# Reading a Nanobody Interface on a Nucleoside 2-Deoxyribosyltransferase

This site asks a binder to solve two chemical problems at once. One part is a helical surface with small alanines, an exposed leucine and a glutamate, which offers shallow greasy contact beside a negative charge. The other is a set of loops where arginine and aspartate side chains sit close together, so any charge brought there meets both a partner and a rival.

The target is nucleoside 2-deoxyribosyltransferase from Candidatus Saccharibacteria, and the sequence shown may be one domain of it. Enzymes of this family transfer deoxyribose between nucleobases. The binder is a nanobody, a single antibody domain that makes most of its contacts through three loops, CDR1 to CDR3. Every structure and every binding effect described here is computed, not measured.

Target sequence: MKILVSASMRHADKFAALQELLEAAGYQATMPQTEERLTKRQYIDEHMSRLQDSNALLLANFDDERGDGYIGASCFFEAGWAFALGKPVYALRPIDAKSPFAEDLMAIDCTVINGDMSKIKGGIDE

Starting nanobody sequence: EVQLQASGGGFVQPGGSLRLSCAASGYTLSRYAIGWFRQAPGKEREFVSAIIGNREVDTYYADSVKGRFTISRDNSKNTVYLQMNSLRAEDTATYYCAPNVLFTGLDKVEYYPYWGQGTQVTVSS

Modelled complex:
């Protein structure tokens, strides 16, 4: 089972532990990476291809100075694409109810896992 | 499945000392925040101590153990320690260590989804 992880690169120092936990749970994890800058459209196309090849999207919305469980516009955009492709969306942390994206993420049944990778398996297939 | 193994428990008299160890095979503990919790019979699991990073300012303690317990990390041995001094009867419990990938809620049991075997600490005359 393949999981695409969507996260701000400001949390890159946490990606190795997250990947290790996902792989220990039996998933293949695709983590965000810093790459040579493509055009914005090329970057979006590449990312959408990775999402199509994945079974689920995990929003790694670590708490930071912008807020608890912060979801940026790029992560929200990806959640919309995952929903359109019929792929489940998970979030690491609860989404702040004051977020402009909270209502939509709740409506597409975004599942909060709070670091428990087994909730991804329980939400898709055992 | 990530399960950290606590060890080093035993029987000790009041005022005594023990050092607990927290280890796992195949995982790099320095990538995680690590929390110590304890559970006495008939009680809920409670927070004892946590370490986020490699510095002393990155350590946290429950009020009941401050000044008596010290958490530390030895990355060369891939091990986290809990040094327990001036032990009291109320410290009697099973002690557990667990990883926190969230780097928040360090004192909250619900933020630690993975639990291994604990180690028994018994403080008695």
């Amino acid at each position: 089972m393949k999981i695409l992880v969507s996260a701000s690169m400001r949390h890159a120092d946490k990606f190795a532990a997250l990947q290790e936990l996902l792989e220990a749970a039996g998933y293949q994890a695709t983590m965000p990476q810093t790459e040579e800058r493509l055009t914005k459209r090329q970057y979006i196309d590449e990312h959408m291809s990775r999402l199509q090849d994945s079974n689920a999207l995990l929003l790694a919305n670590f708490d930071d100075e912008r807020g608890d469980g912060y979801i940026g516009a790029s992560c929200f955009f990806e959640a919309g694409w995952a929903f359109a492709l019929g792929k489940p969306v998970y979030a690491l942390r609860p989404i702040d109810a004051k977020s402009p994206f909270a209502e939509d993420l709740m409506a597409i049944d975004c599942t909060v896992i709070n670091g428990d990778m087994s909730k991804i398996k329980g939400g898709i297939d055992e | 499945e990530v399960q950290l193994q606590a060890s080093g428990g035993g029987f000790v008299q009041p005022g005594g000392s023990l050092r607990l160890s927290c280890a796992a095979s195949g995982y790099t503990l320095s990538r995680y925040a690590i929390g110590w919790f304890r559970q006495a019979p008939g009680k809920e699991r409670e927070f004892v101590s946590a370490i986020i990073g490699n510095r002393e300012v990155d350590t946290y303690y429950a009020d009941s153990v401050k000044g008596r317990f010290t958490i530390s990390r030895d990355n060369s041995k891939n091990t986290v320690y809990l040094q327990m001094n001036s032990l009291r009867a109320e410290d009697t419990a099973t002690y557990y260590c667990a990883p926190n990938v969230l780097f928040t809620g360090l004192d909250k049991v619900e933020y630690y989804p993975y639990w291994g075997q604990g180690t028994q600490v018994t403080v008695s005359s």

Residues are numbered sequentially along each chain, not by an antibody scheme. In the starting model, CDR1 of the binder (Y27, R31, Y32) lies along target residues A16, A17, E20, L21 and A24. CDR3 (V101 to Y114) reaches from K14 and L21 to the loops holding D63, R93, G115 and D116. This design is the first running best.

## 1. Y111R/P113A

Both mutations fall in CDR3. In the running best, the binder's Y111 lies against target R93, and P113 rests on target D116.

In the model, the binder carrying Y111R/P113A falls far short of the running best in binding the target. Neither new side chain is placed with confidence, so no new contacts can be described. Arginine at 111 would bring a positive charge towards R93, a plausible source of repulsion, but the pair does not show which mutation does the harm. The starting design stays in place.

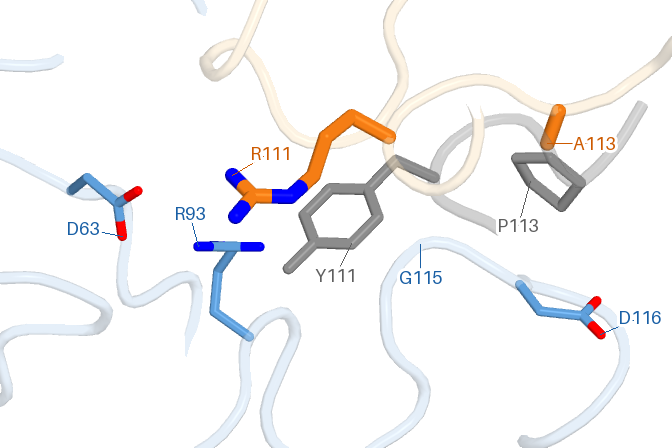
Close-up of Y111R/P113A near target D63, R93, G115 and D116, with old side chains gray, new ones orange and target residues blue. Only one of the repeated predictions is pictured each time, with dashes for its possible hydrogen bonds; the text goes by what most predictions agree on, which may be fewer bonds.

## 2. Y114L

Y114, near the end of CDR3, does two jobs: its ring covers target L21, and its side chain hydrogen-bonds to the backbone of G115 and M117.

Y114L and predicted binding to the target: the direction is steeply downward. The model gives leucine no reliable position. Leucine is greasy enough for L21 but cannot hydrogen-bond through its side chain, which probably matters here. Y114 is retained.

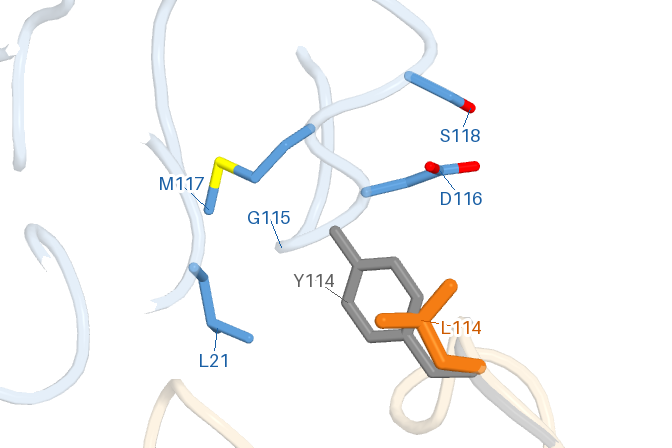
Close-up of Y114L, laid onto the earlier design's pose, with target L21, G115, D116, M117 and S118.

## 3. Y114R

The same tyrosine now becomes arginine, a long, charged side chain. The contacts at stake are again the packing against L21 and the hydrogen bonds to the backbone of G115 and M117.

The Y114R variant is predicted to lose a great deal of affinity for the target. No dependable pose emerges for R114. Arginine can hydrogen-bond, so that ability alone does not seem to be enough; the loss of an aromatic ring beside L21 is a likely factor. The running best is unchanged.

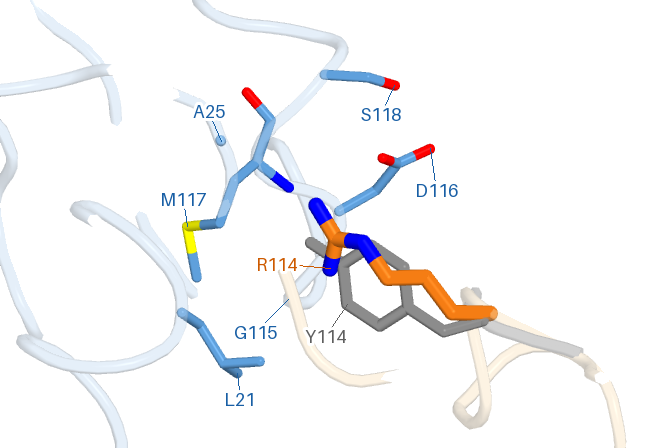
Close-up of Y114R, laid onto the earlier design's pose, with target L21, A25, G115, D116, M117 and S118.

## 4. V101A

V101 sits early in CDR3 and presses its small greasy side chain against target A17 and L21. Alanine keeps the nonpolar character but trims the bulk.

As a variant of the running best, V101A is predicted to be a stronger binder of the target. The gain comes with less visible contact: A101 only grazes A17, L21 and F62, and the binder's Y111 no longer lies firmly against R93. The contacts therefore do not explain the improvement; relief of crowding is possible but unproven. V101A is carried forward.

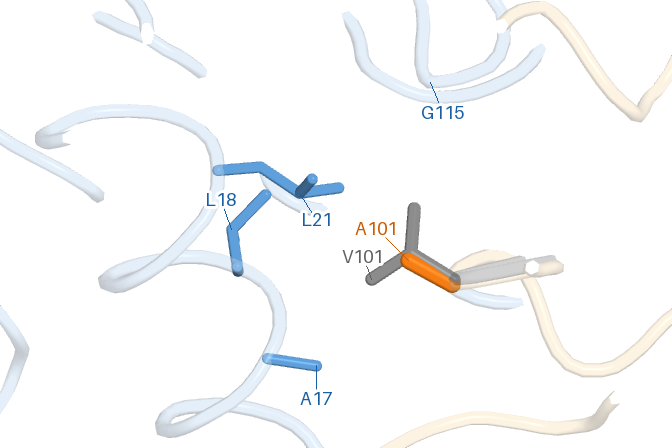
Close-up of V101A with target A17, L18, L21 and G115.

## 5. R31W/F103W

This variant puts tryptophan in two loops. In CDR1, R31 lies over A16 and A17 and forms a salt bridge with target E20. In CDR3, F103 covers part of K14.

The binder carrying R31W/F103W is predicted to underperform the running best by a wide margin. Neither tryptophan has a trustworthy placement. W31 cannot form the salt bridge with E20, and both new side chains are bulkier than the old ones, so charge and size are both suspects. The two effects remain unseparated, and R31 and F103 stay.

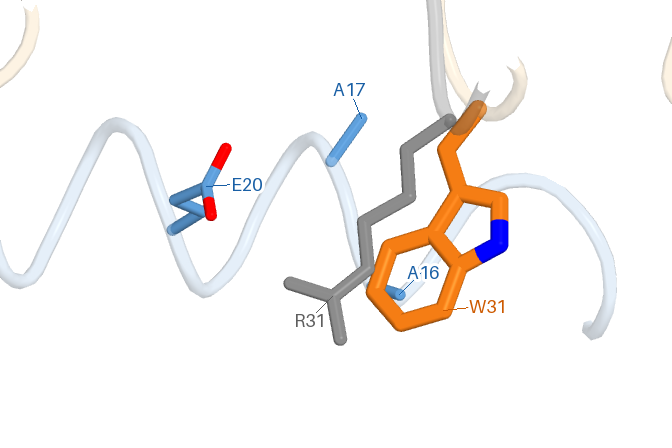
Close-up of R31W, laid onto the earlier design's pose, with target A16, A17 and E20.

## 6. Y111H

Since V101A was adopted, Y111 makes only light contact with target R93 and N114. Histidine would keep an aromatic ring, though a smaller and more polar one.

Y111H and predicted binding to the target: the direction is sharply downward. H111 cannot be located with confidence. Such light contacts do not account for so large a loss; the smaller ring may simply be a poor substitute for tyrosine. Y111 remains.

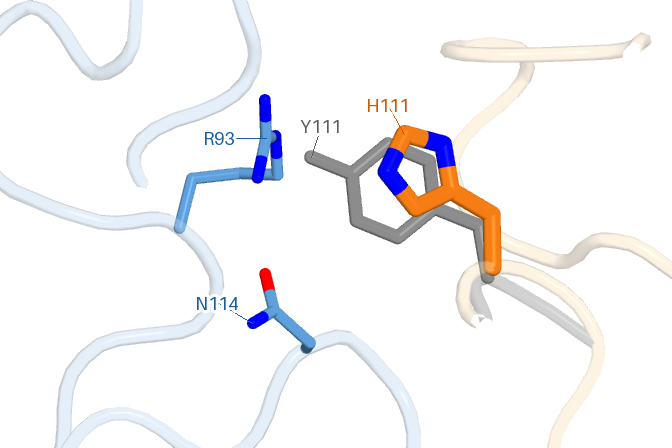
Close-up of Y111H, laid onto the earlier design's pose, with target R93 and N114.

## 7. Y114N

Position 114 is tested with asparagine, which is small and polar. The resident tyrosine still combines contact with L21 and side-chain hydrogen bonds to the backbone of G115 and M117.

The Y114N variant is expected to lose much of its affinity for the target. The model does not settle on a pose for N114. Asparagine can hydrogen-bond but offers little nonpolar surface to L21, the reverse of leucine's shortcoming. The running best keeps Y114.

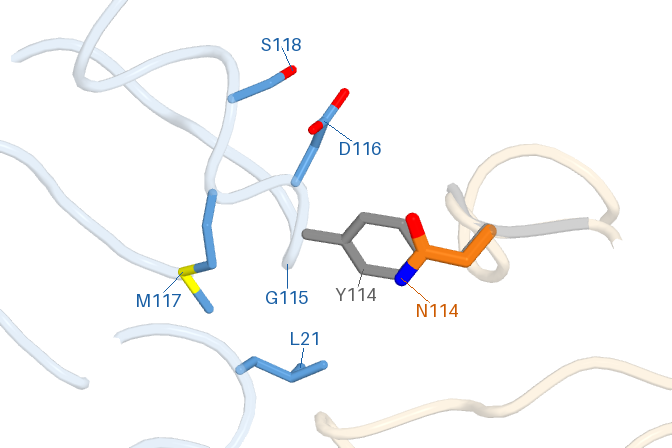
Close-up of Y114N, laid onto the earlier design's pose, with target L21, G115, D116, M117 and S118.

## 8. N54G/P113G

Two glycines enter together. N54, in CDR2, makes slight contact with target D13, while P113, in CDR3, sits against D116.

As a variant of the running best, N54G/P113G is predicted to be a far weaker binder of the target. Neither glycine's surroundings are modelled reliably. Glycine has no side chain and loosens a backbone, whereas proline stiffens one, so lost rigidity at 113 is a reasonable suspicion. The pairing leaves it unconfirmed, and neither mutation is kept.

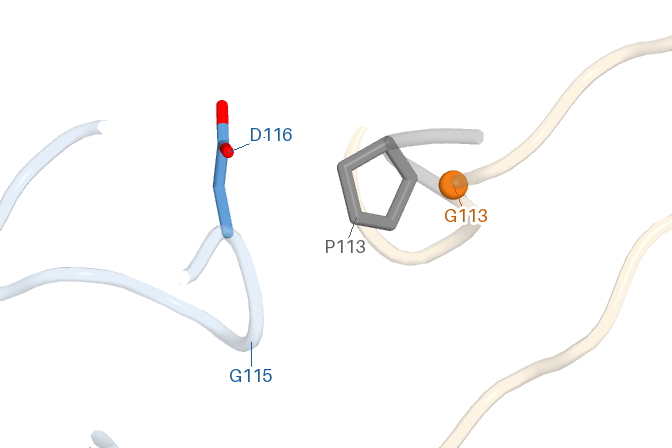
Close-up of P113G, laid onto the earlier design's pose, with target G115 and D116.

## 9. Y27K

Y27, at the start of CDR1, lies against target E20 and A24. Lysine would place a positive charge near the negative E20.

In the model, the binder carrying Y27K performs far worse than the running best against the target. K27 has no confident position, so no salt bridge can be claimed. The opposite charge evidently does not make up for what is lost, perhaps the tyrosine's nonpolar surface. Y27 stays.

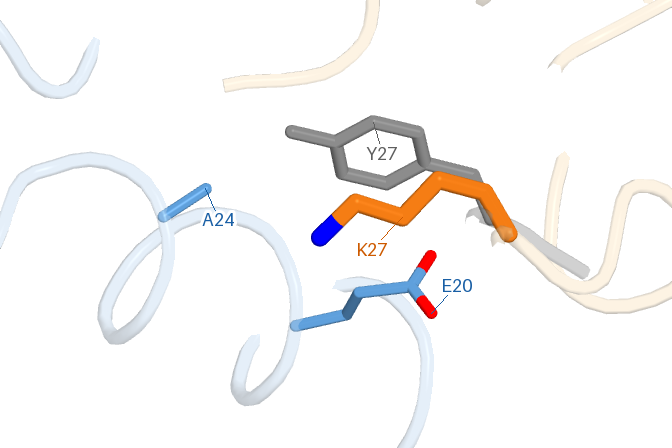
Close-up of Y27K, laid onto the earlier design's pose, with target E20 and A24.

## 10. Y111M

Position 111 returns with methionine, which is flexible and nonpolar. The tyrosine it replaces lightly touches R93 and N114.

Y111M and predicted binding to the target: the direction is strongly downward. The pose around M111 is unreliable. Methionine lacks both the ring and the hydroxyl of tyrosine, and either could matter, though the modest starting contacts do not explain the size of the drop. Y111 is kept.

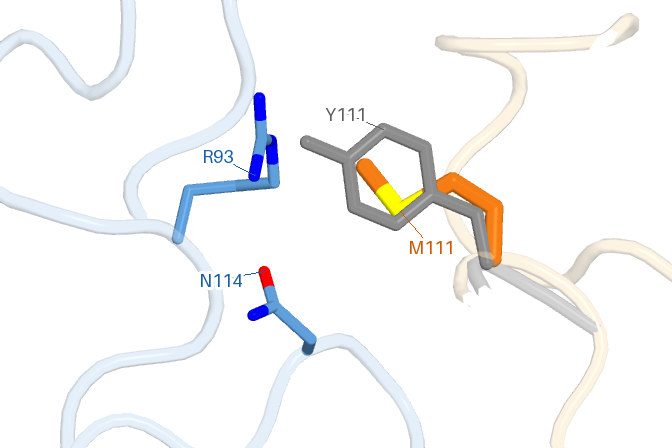
Close-up of Y111M, laid onto the earlier design's pose, with target R93 and N114.

## 11. F103Y

F103, in CDR3, rests against target K14. Tyrosine preserves the ring and adds one hydroxyl group.

The F103Y variant is predicted to lose a large amount of affinity for the target. Y103 is not placed with any certainty. The one chemical change is an added polar group, so the site may disfavor polarity or extra size here. F103 remains in the running best.

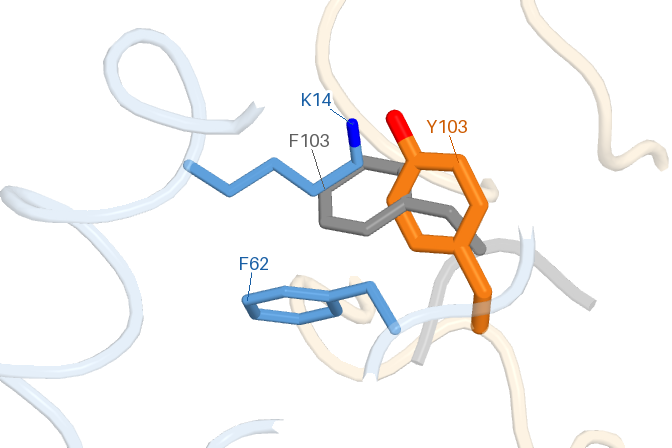
Close-up of F103Y with target K14 and F62.

## 12. Y27R

Arginine now replaces Y27, the CDR1 residue in contact with E20 and A24. Like lysine it is positive, but its charge is spread over a broader, flatter group.

As a variant of the running best, Y27R is predicted to be a much weaker binder of the target. R27 lacks a dependable pose. With lysine faring just as badly, a positive charge at 27 looks unhelpful despite E20 nearby. Y27 is retained.

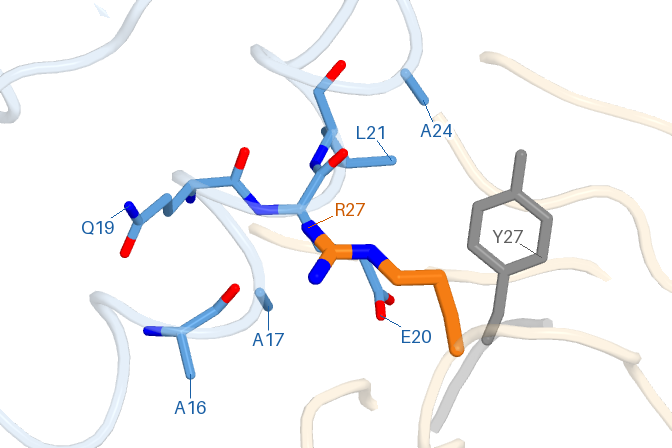
Close-up of Y27R, laid onto the earlier design's pose, with target A16, A17, Q19, E20, L21 and A24.

## 13. Y32K

Y32 is central to CDR1, spreading over target A17, E20 and L21 and hydrogen-bonding to E20. Lysine trades the ring for a flexible, charged chain.

The binder carrying Y32K is predicted to fall well behind the running best in binding the target. No confident placement is available for K32. Its charge could suit E20, but it cannot replace an aromatic surface over A17 and L21, a likely reason for the loss. Y32 stays.

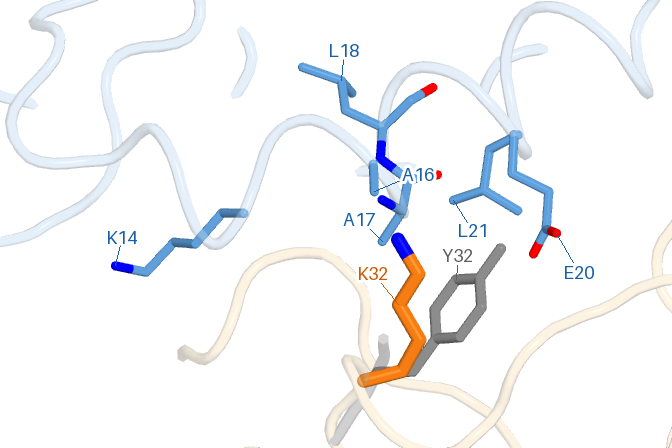
Close-up of Y32K, laid onto the earlier design's pose, with target K14, A16, A17, L18, E20 and L21.

## 14. Y27L

Leucine is the next replacement for Y27, whose contacts are E20 and A24. It is smaller than tyrosine, nonpolar and uncharged.

Y27L and predicted binding to the target: the direction is upward, a plain gain. L27 still lies against E20 but gives up A24. Elsewhere in the binder, T28 gains a hydrogen bond to E20, Y32 gains one to the backbone of A17, and Y111 again rests on R93. The smaller side chain may let its neighbors settle better. Y27L joins V101A in the running best.

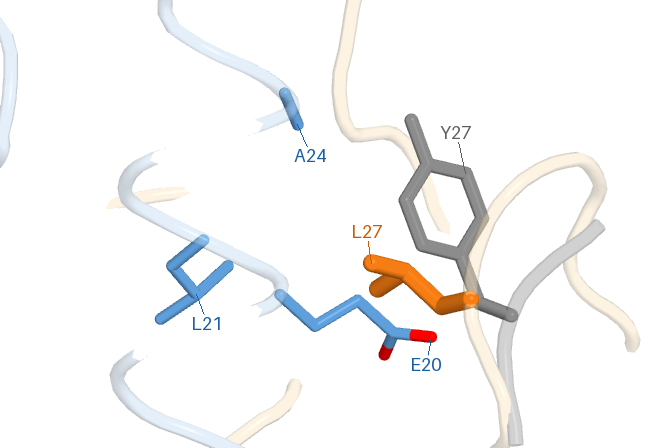
Close-up of Y27L with target E20, L21 and A24.

## 15. L27Y/T104V

One mutation restores the earlier tyrosine at 27, where leucine touches E20. The other changes T104 in CDR3, which hydrogen-bonds to target D63 and also contacts R93.

The L27Y/T104V variant is predicted to lose affinity for the target, and heavily. Neither residue is modelled with confidence. Tyrosine at 27 was tolerated in the previous running best, so T104V is the stronger suspect: valine is similar in size to threonine but cannot hydrogen-bond to D63. That remains an inference from a pair. L27 and T104 stay.

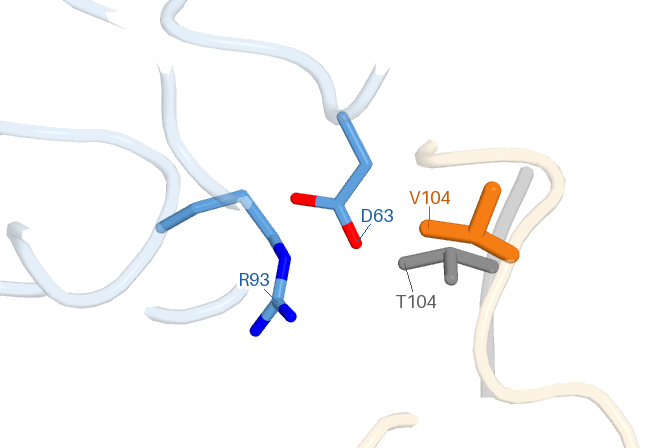
Close-up of T104V, laid onto the earlier design's pose, with target D63 and R93.

## 16. T104K/P113K

Two lysines enter CDR3. T104 hydrogen-bonds to D63 and touches R93; P113 lies against G115 and D116.

As a variant of the running best, T104K/P113K is predicted to be a far weaker binder of the target. Both lysines lack a reliable pose. Aspartates near each position might seem to invite positive charge, yet R93 is also close to 104 and could repel it. The separate contributions are unknown, and neither lysine is adopted.

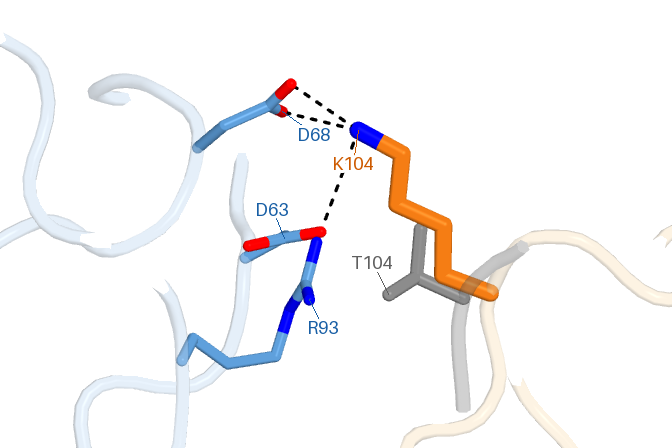
Close-up of T104K with target D63, D68 and R93.

## 17. R31H/Y32F

Two neighbors in CDR1 change together. R31 covers A16 and A17 and forms a salt bridge with E20. Y32 lies over A17, E20 and L21, with hydrogen bonds to E20 and to the backbone of A17.

The binder carrying R31H/Y32F is predicted to outperform the running best in binding the target. H31 keeps the alanine contacts and hydrogen-bonds to E20, while F32 keeps the packing without the hydrogen bonds. F103 also reaches A17, though L27 loses its contact with E20. Retained nonpolar contact may outweigh the lost polar links, but neither mutation can be credited alone. Both are carried forward.

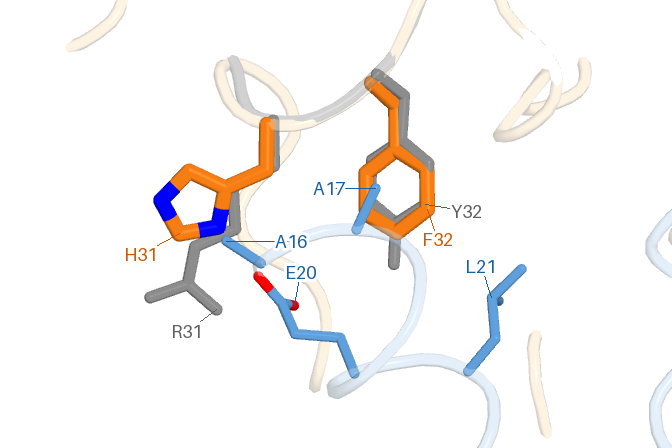
Close-up of R31H/Y32F with target A16, A17, E20 and L21.

## The resulting design

The overall best carries Y27L, R31H, Y32F and V101A, and is predicted to bind far better than the starting nanobody. Its modelled interface is confident.

Final nanobody sequence: EVQLQASGGGFVQPGGSLRLSCAASGLTLSHFAIGWFRQAPGKEREFVSAIIGNREVDTYYADSVKGRFTISRDNSKNTVYLQMNSLRAEDTATYYCAPNALFTGLDKVEYYPYWGQGTQVTVSS

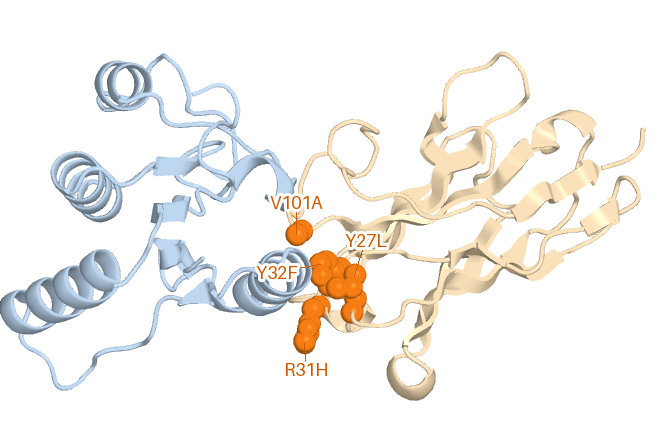
The whole final complex, target pale blue and binder pale orange, with the side chains that differ from the start shown as orange spheres.

## What this target wants from a binder

Along the helix, the predictions favor compact or aromatic CDR1 side chains with little added charge. Position 27 does best with leucine, accepts tyrosine, and fares badly with lysine or arginine. Position 32 wants an aromatic ring over A17 and L21; phenylalanine appears in a successful pair, while lysine fails. At 31, arginine and histidine both work and both engage E20; tryptophan is doubtful, having been tried only alongside F103W.

In CDR3, Y114 is the most clearly defined anchor. Leucine, arginine and asparagine all fail there, which favors one side chain that joins an aromatic surface to hydrogen bonding. Y111 is also best left alone, though its contacts do not show why. Phenylalanine suits 103 better than tyrosine, and alanine suits 101 better than valine.

T104 and P113 deserve caution: every replacement tried there fails, but always in company, so the evidence favors keeping them without proving that either is essential. Above all, a nearby acidic residue is not an invitation to add lysine or arginine. Every variant here that introduces one is predicted to bind far worse.